User: An arginine on one helix of my target, ADP-ribose pyrophosphatase from Paracoccaceae, faces two acidic side chains of an 83-residue minibinder.

The target is: MAALEVSGRDDPRLDDPALLALILGPGGTGGAARLAFWQAATLGQAAPDPALERRLAGDILALMGRYPADRLAQLRGPMLSRAASALRADRRAANGPLDGAVEVSEWAHPFRGFFAVEVADLRHRRFAGGMTGPIRREMFVATDAVTVLPYDPLRDRVLLVEQFRAGPLARGEARPWLIEAVAGRIDAGETPEQAARREAAEEAGIALGALIPVADYYPSPGAMTEYLYSYVALADLPEGTGGLHGLESEGEDIRTHVIPFDQAMRWMAEGRLANAPLILSLFWLARERERLRGTARGL

The starting binder is: MIKFDFDDFIFELEILMKRAKTEEEARKIIEKFARQLKGLMRIYAILNGQSEEEEEREYERHYKEYKREAERLLREFRRRHGQ

Folding the sequences together gives this model.
Amino acid sequence: MAALEVSGRDDPRLDDPALLALILGPGGTGGAARLAFWQAATLGQAAPDPALERRLAGDILALMGRYPADRLAQLRGPMLSRAASALRADRRAANGPLDGAVEVSEWAHPFRGFFAVEVADLRHRRFAGGMTGPIRREMFVATDAVTVLPYDPLRDRVLLVEQFRAGPLARGEARPWLIEAVAGRIDAGETPEQAARREAAEEAGIALGALIPVADYYPSPGAMTEYLYSYVALADLPEGTGGLHGLESEGEDIRTHVIPFDQAMRWMAEGRLANAPLILSLFWLARERERLRGTARGL
Amino acid sequence: MIKFDFDDFIFELEILMKRAKTEEEARKIIEKFARQLKGLMRIYAILNGQSEEEEEREYERHYKEYKREAERLLREFRRRHGQ
């Protein structure tokens, strides 16, 4: 078999028979071209684990014929993160009482850059029974992310970050800077908790104590794949930790604000905060704050 | 009881030390994190209902380890920057 002779013995990733079968495909006839494309698109680099490798391979091969392999190699980071997102989605418990069914007739990839746009032609089970007629859905493909609201329960202070955002710019905001929780994408191979600690160190230069889950959720499930893991984190935020003298993250233009909890709540009430994870985390903290400040034994 | 995870604390220190560009910057990070360790031990002591004596014992235990890790990371910084 020409495909096996060309590449099988030179690429240790192919010791995974499920990966090899996925790459060669059900027909077999295009297997050599698929293998060459996948090898070029990955530059011989292994994913952090076999499940990620297999999902990434499927995503790469879905783009064969539409994008050159070297373009996909440049997009390895976001494509790996997308694959990791899909694996996390497989483990999520079902929502709601309906055991639904979805029939997908076509799945198209009209754009793949750092983010992607995908289009599905589908039908799904109706609540009243039966299936819908044909439906077309356009989806914005992003990766999963974390947010962290650092909280000092002794001083009753939070740490917020401020930065430029392209979304507000594209919406037409004259001043597209937002005040937010610490945030960032989950790198392939990271847990959400590891990403939360990394992002707080990078964006604010602080250590975090315990991470307390606020929620994990879809911020905009009508058209976006993005899934968020939001935390409040215990932190030591003494005088001089933030504000005009706050620590900036290297390579990013981020300003930190260390302010009283009540001030953050006033900013929210005044409409100065427009970051959904920050707003969610502040409401969560408003509910849990008294417990965190000195009543909890073992949380 | 809330448990302090020292390894997570050092992970965060490592991230910042790898991004430091000068020894002055690296030393400032180490000094800041030493203060943050003490602040976090205070927070944990209050939340866990520990006495001042228990807080001080936990702080001293972790600070001993912190000094060793900070020295290791400073040596690694100097190696990366040809010193």

How do they meet?

Model: The structures and binding effects described here are all predictions, with no measurements behind them. That arginine, Arg197, forms salt bridges with Asp8 and Glu12 on the binder's first helix. The second helix lies along target loops around Ile206, Leu154 and Asp236. Every residue I mention above 150 is the target's, and the rest are the binder's. The best design so far is the parent sequence.

User: What happens with Ile2→Lys/Arg19→Ile/Ile43→Ala?

Model: Ile2 grazes Ala210 and Leu234, Arg19 grazes Glu202, Ser249 and Glu250, and Ile43 packs against Pro153, Leu154 and Asp236. Predicted affinity is much lower, and no reliable pose emerges. Shrinking Ile43 plausibly removes hydrophobic packing, though any of the three could contribute.

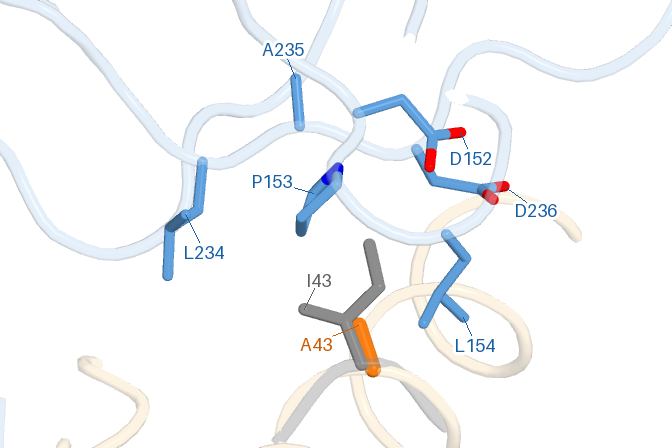
Ile43→Ala laid onto the parent's pose near Pro153, Leu154 and Asp236, with the old side chain gray, the new one orange and target residues blue. Each close-up shows one of several predicted models, with close polar atoms joined by dashes; the discussion ignores those that don't recur across predictions.

User: And Phe9→Leu/Phe33→Lys?

Model: Both rings rest on the target's Ala207, and Phe33 also covers Ile206. The pair lowers predicted affinity. Both replacements only skim those residues, and Gln36 loses its hydrogen bond to the Ala207 backbone. A charged lysine probably makes a poor cover for this nonpolar patch.

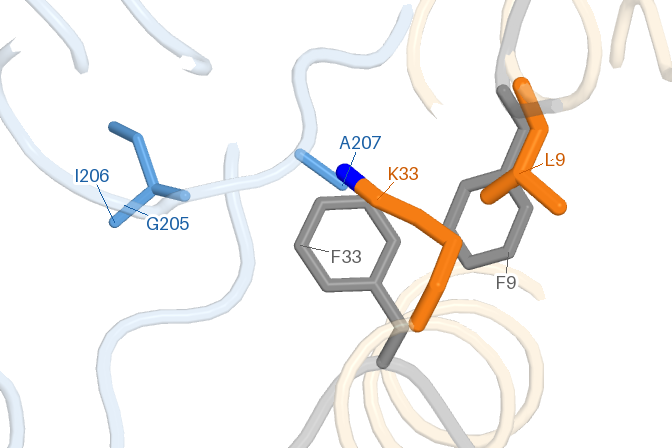
Phe9→Leu/Phe33→Lys beside target Ile206 and Ala207.

User: What about Phe6→Ile?

Model: Phe6, on the first helix, has no lasting contact with the target. Predicted affinity is higher, so this becomes the parent sequence. Isoleucine makes no lasting contact either, but Ile2 now packs on Leu234 and Phe11 on Gln194. The effect may be indirect, through how the helix settles.

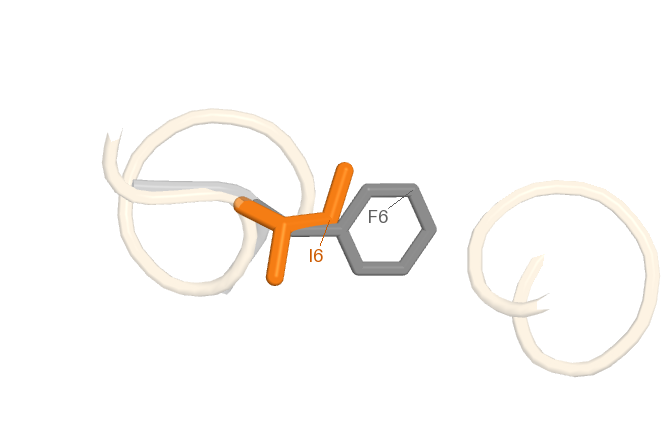
Phe6→Ile, with no target residue near enough to draw.

User: How does Phe9→Leu/Glu12→Arg/Leu16→Ile fare?

Model: Phe9 sits on Ala207 and Leu16 on Ala201 and Gly205, while Glu12 pairs with Arg197 and hydrogen-bonds to the Leu208 backbone. This design has far lower predicted affinity and no dependable pose. Repulsion between the new arginine and Arg197 is a likely cause, though the mutations are not separated.

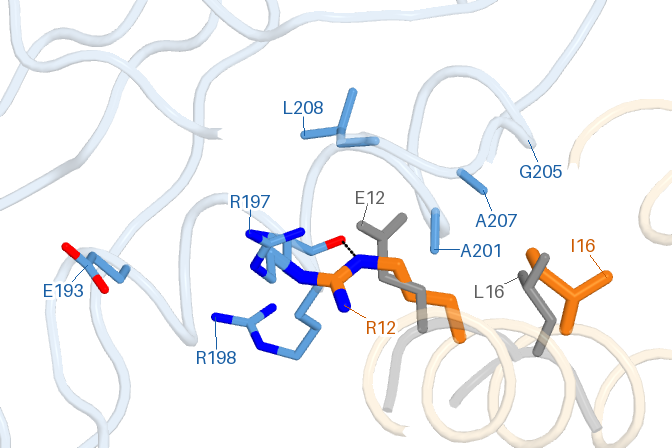
Glu12→Arg/Leu16→Ile near target Arg197, Ala201, Gly205 and Leu208.

User: And Leu16→Phe on its own?

Model: Leu16 lies against the small Ala201 and Gly205, where a target helix turns into a loop. Predicted affinity drops sharply. The ring keeps both contacts and reaches Ile206, but Phe33 loses its own packing there, and Gln36 its bond to the Asp236 backbone. The extra bulk seems to crowd the neighboring helix.

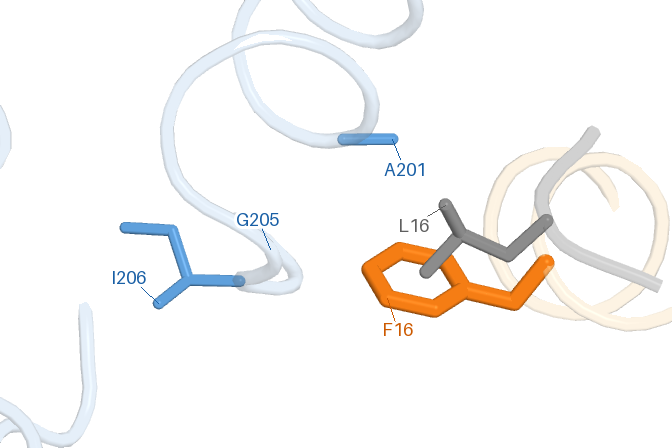
Leu16→Phe beside target Ala201, Gly205 and Ile206.

User: On the second helix, what does Gly39→Asp/Leu40→Ile/Ile43→Thr do?

Model: Gly39 brushes Asp236, Leu40 packs on Gly209 and Ala235, and Ile43 on Pro153, Leu154 and Asp236. The result is much lower predicted affinity, with no trustworthy pose. Aspartate could repel Asp236, isoleucine reshapes the packing, and threonine makes a hydrophobic contact more polar. Their shares are unknown.

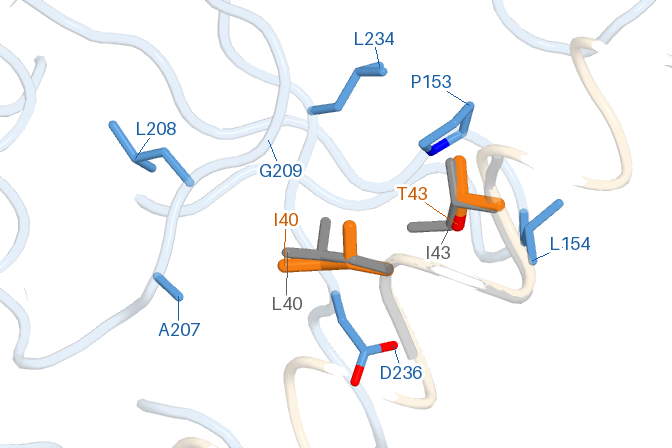
Leu40→Ile/Ile43→Thr laid onto the parent's pose near target Pro153, Leu154, Gly209 and Asp236.

User: What about Phe33→Tyr?

Model: Phe33 covers the target's Ile206 and Ala207. With the added hydroxyl, predicted affinity is lower. Tyrosine stays on Ala207 but trades packing on Ile206 for a hydrogen bond to its backbone, and Leu16 leaves Gly205. The bond apparently does not repay the lost nonpolar fit.

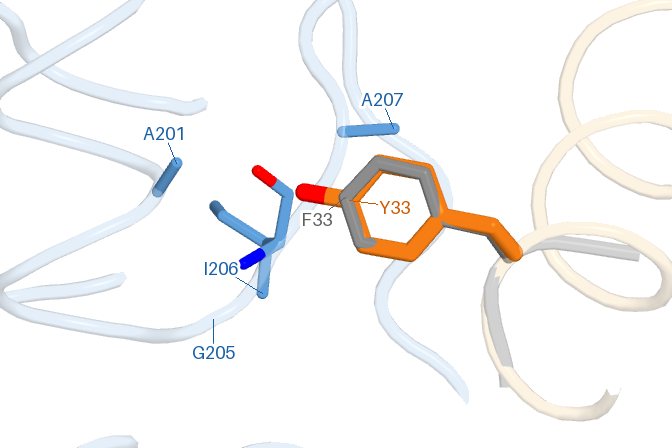
Phe33→Tyr beside target Ile206 and Ala207.

User: And Phe11→Asp/Arg19→Ser?

Model: In the parent sequence, Phe11 lies on Gln194 and Arg197, and Arg19 forms a salt bridge with Glu202. Predicted affinity falls. Neither short replacement holds a contact, even though aspartate's charge complements the nearby arginines. Reach probably matters along this target helix.

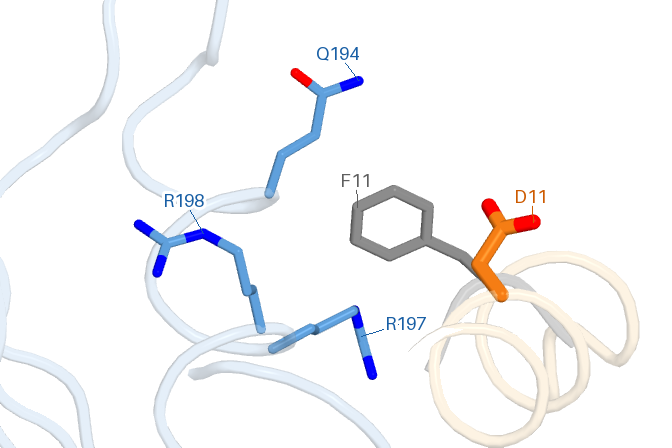
Phe11→Asp near target Gln194, Arg197 and Arg198.

User: What comes of Glu12→Gln/Ile15→Val?

Model: Glu12 has its salt bridge to Arg197 and its bond to the Leu208 backbone, and Ile15 packs on Arg198. Predicted affinity is higher, and both mutations join the parent sequence. The salt bridge goes, but Gln12 hydrogen-bonds to the backbones of Arg197, Ile206 and Leu208, while Val15 touches Arg198, Ala201 and Glu202. An amide can both donate and accept hydrogen bonds, which may suit exposed backbone, and valine may let the helices sit closer. Either could account for the gain.

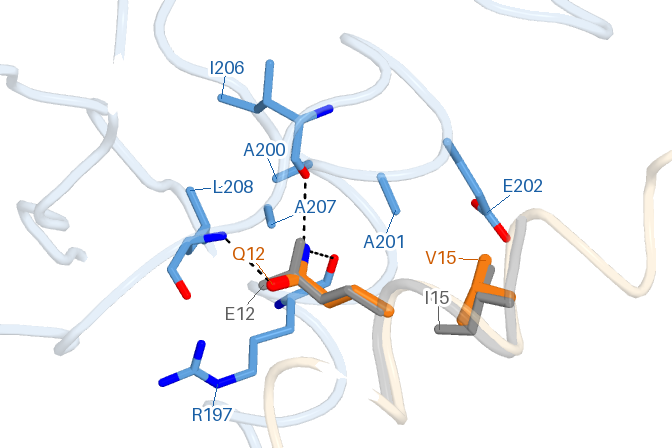
Glu12→Gln/Ile15→Val among target Arg197, Ala201, Glu202, Ile206 and Leu208.

User: And Ile2→Tyr/Arg19→Lys/Glu65→Thr?

Model: Ile2, at the binder's N-terminal end, packs on Leu234. Arg19 now touches Glu202 without a salt bridge, and Glu65, on the third helix, has no stable target contact. Predicted affinity rises, so all three are carried forward. Tyr2 spans Ile212 and Leu234, Lys19 forms a salt bridge with Glu202, and Thr65 stays out of the interface. Broader hydrophobic cover and the charge pair may both help, although Gln12 keeps only its Leu208 hydrogen bond.

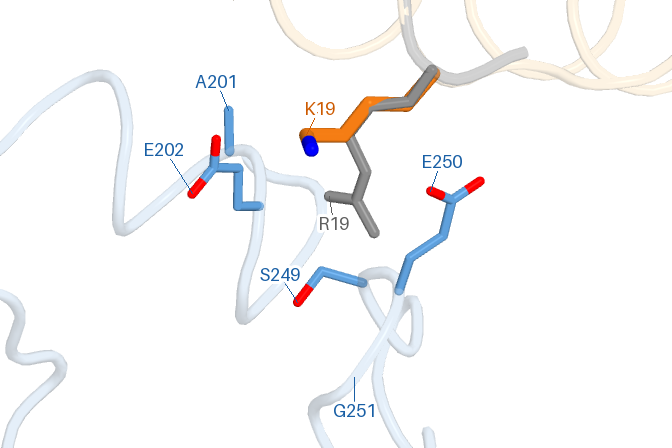
Arg19→Lys near target Glu202, Ser249 and Glu250.

User: What does Gly39→Thr do?

Model: Gly39 only brushes the target's Asp236. The mutation gives lower predicted affinity. Threonine packs on Asp236 and hydrogen-bonds to it, and Tyr2 and Gln12 gain hydrogen bonds too. However, Tyr2 leaves Leu234, Gln36 stops packing on Ile206, and Lys21 loses its salt bridge with Glu250. A side chain here may nudge the binder out of position.

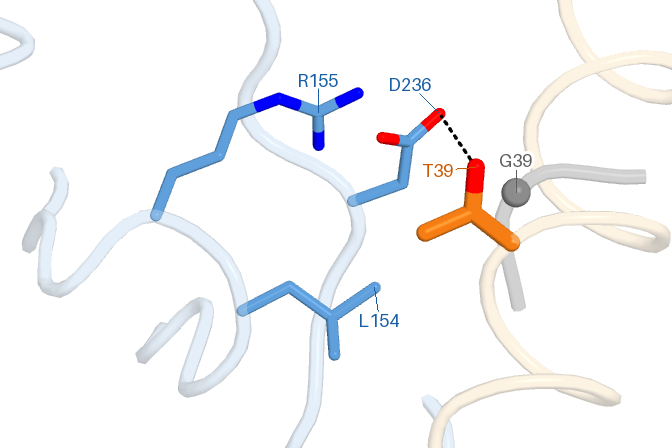
Gly39→Thr near target Leu154, Arg155 and Asp236.

User: How about Gln12→Lys?

Model: Gln12 packs on Arg197, Ala207 and Leu208 and bonds to the Leu208 backbone. Predicted affinity is far lower, and the complex has no convincing pose. Lysine cannot accept a hydrogen bond and brings positive charge beside Arg197. The earlier design with arginine here fits the same explanation.

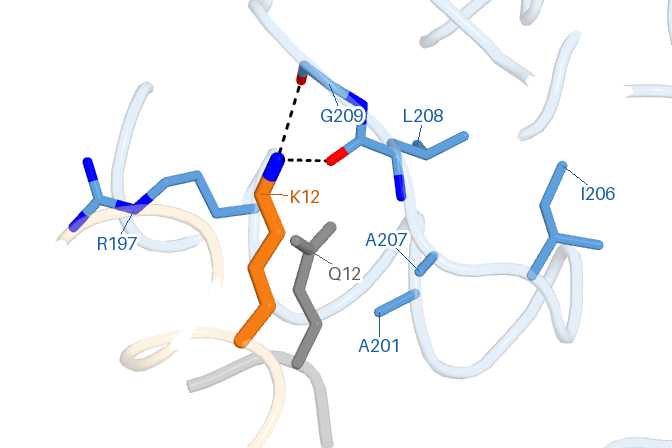
Gln12→Lys near target Arg197, Ala207 and Leu208.

User: And Phe9→Leu by itself?

Model: Phe9 packs only on Ala207. Predicted affinity is about the same, and the parent sequence keeps phenylalanine. Leucine maintains that contact, with some reshuffling around Gln12 and Leu16, so a ring seems unnecessary. This suggests that its companion mutations drove the earlier losses, though the parent sequence differed then.

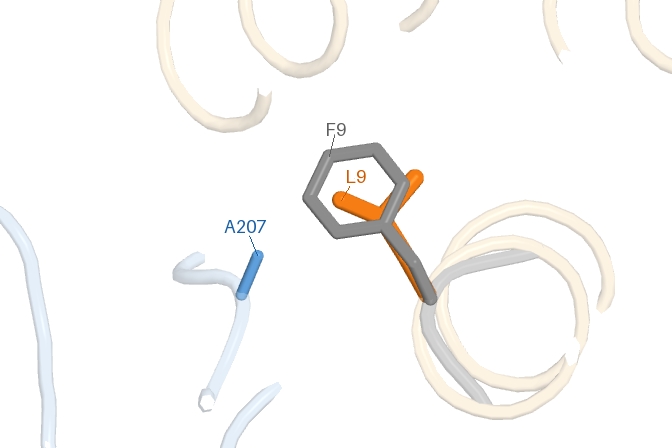
Phe9→Leu beside target Ala207.

User: What happens with Val15→Phe/Lys32→Arg/Arg35→Tyr?

Model: Val15 sits on Arg198, Ala201 and Glu202, Lys32 bonds to the Gly205 backbone, and Arg35 grazes Asp236. Together they lower predicted affinity. Arg32 and Tyr35 behave much like their predecessors, but Phe15 misses Ala201, and the salt bridges of Lys19 and Lys21 disappear. The ring may hold the helices apart, though it is not tested alone.

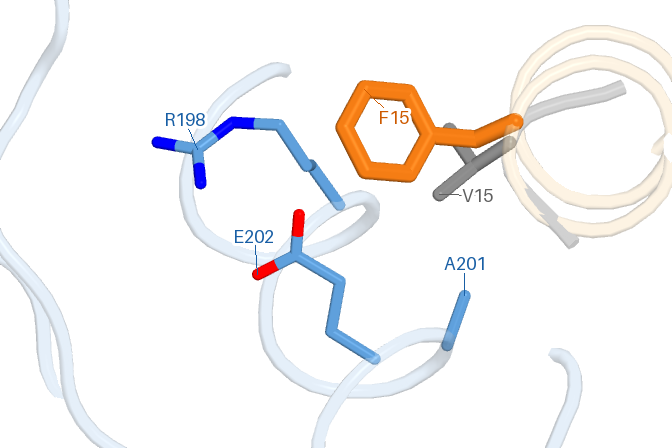
Val15→Phe near target Arg198, Ala201 and Glu202.

User: And Phe11→Leu/Phe33→Leu?

Model: Phe11 spreads over Gln194, Arg197 and Arg198, and Phe33 over Ile206 and Ala207. Predicted affinity is lower. Leu11 has no persistent contact, Leu33 keeps only Ala207, and Val15 slips off Arg198 and Glu202. Hydrophobic character alone seems insufficient without the breadth of a ring at one or both positions.

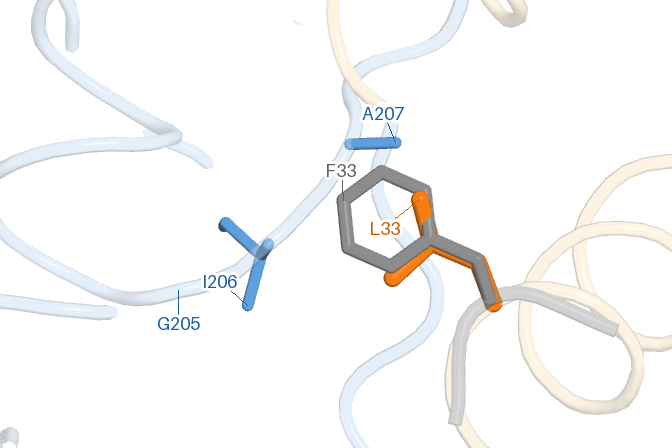
Phe33→Leu beside target Ile206 and Ala207.

User: What about Phe11→Tyr/Val15→Tyr/Tyr44→Arg?

Model: Phe11 and Val15 lie along the target helix from Gln194 to Glu202, while Tyr44 packs on Leu234 and bonds to the Ala210 backbone. This combination brings predicted affinity down. Tyr11 hydrogen-bonds to Glu190 but leaves Arg197, and Tyr15 bonds to Glu202 but leaves Ala201. Arg44 makes no lasting contact, and Lys19 loses Glu202. The new bonds apparently fail to offset those losses.

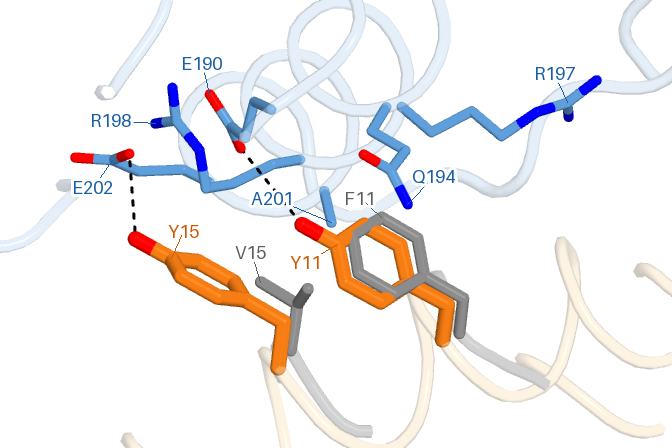
Phe11→Tyr/Val15→Tyr near target Glu190, Gln194, Arg197, Arg198 and Glu202.

User: Which design is best overall?

Model: It is the one carrying Ile2→Tyr/Phe6→Ile/Glu12→Gln/Ile15→Val/Arg19→Lys/Glu65→Thr. Its interface is modelled with confidence, and its predicted affinity is much higher than the starting binder's.

Its sequence is: MYKFDIDDFIFQLEVLMKKAKTEEEARKIIEKFARQLKGLMRIYAILNGQSEEEEEREYERHYKTYKREAERLLREFRRRHGQ

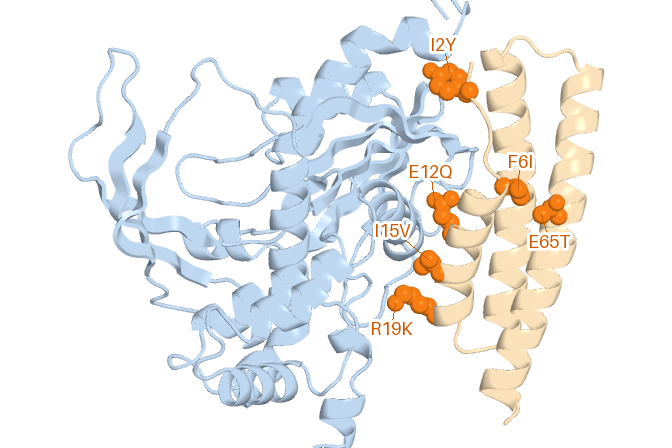
The final complex, with the target pale blue, the binder pale orange and side chains that differ from the start as orange spheres.

User: So what does this target want from a binder?

Model: On the first helix, the predictions favor glutamine at 12, bonded to the target's Leu208 backbone, flanked by a broad Phe11 and a compact Val15 and Leu16. Position 9 accepts leucine or phenylalanine, and position 6 prefers isoleucine to phenylalanine. Asp8, Lys19 and Lys21 complement the charges of Arg197, Glu202 and Glu250.

On the second helix, they favor phenylalanine at 33 over Ile206 and Ala207, and glycine at 39. Lys32, Gln36 and Tyr44 bond to target backbone, while Leu40, Ile43, Ile46 and Leu47, helped by Tyr2, cover the nonpolar surface around Pro153, Leu154, Leu234 and Ala235. Several of these preferences rest on grouped mutations or modelled contacts alone.

The predictions argue against positive charge at 12, rings at 15 or 16, smaller side chains at 11 or 43, and hydrogen bonds gained at the expense of existing packing.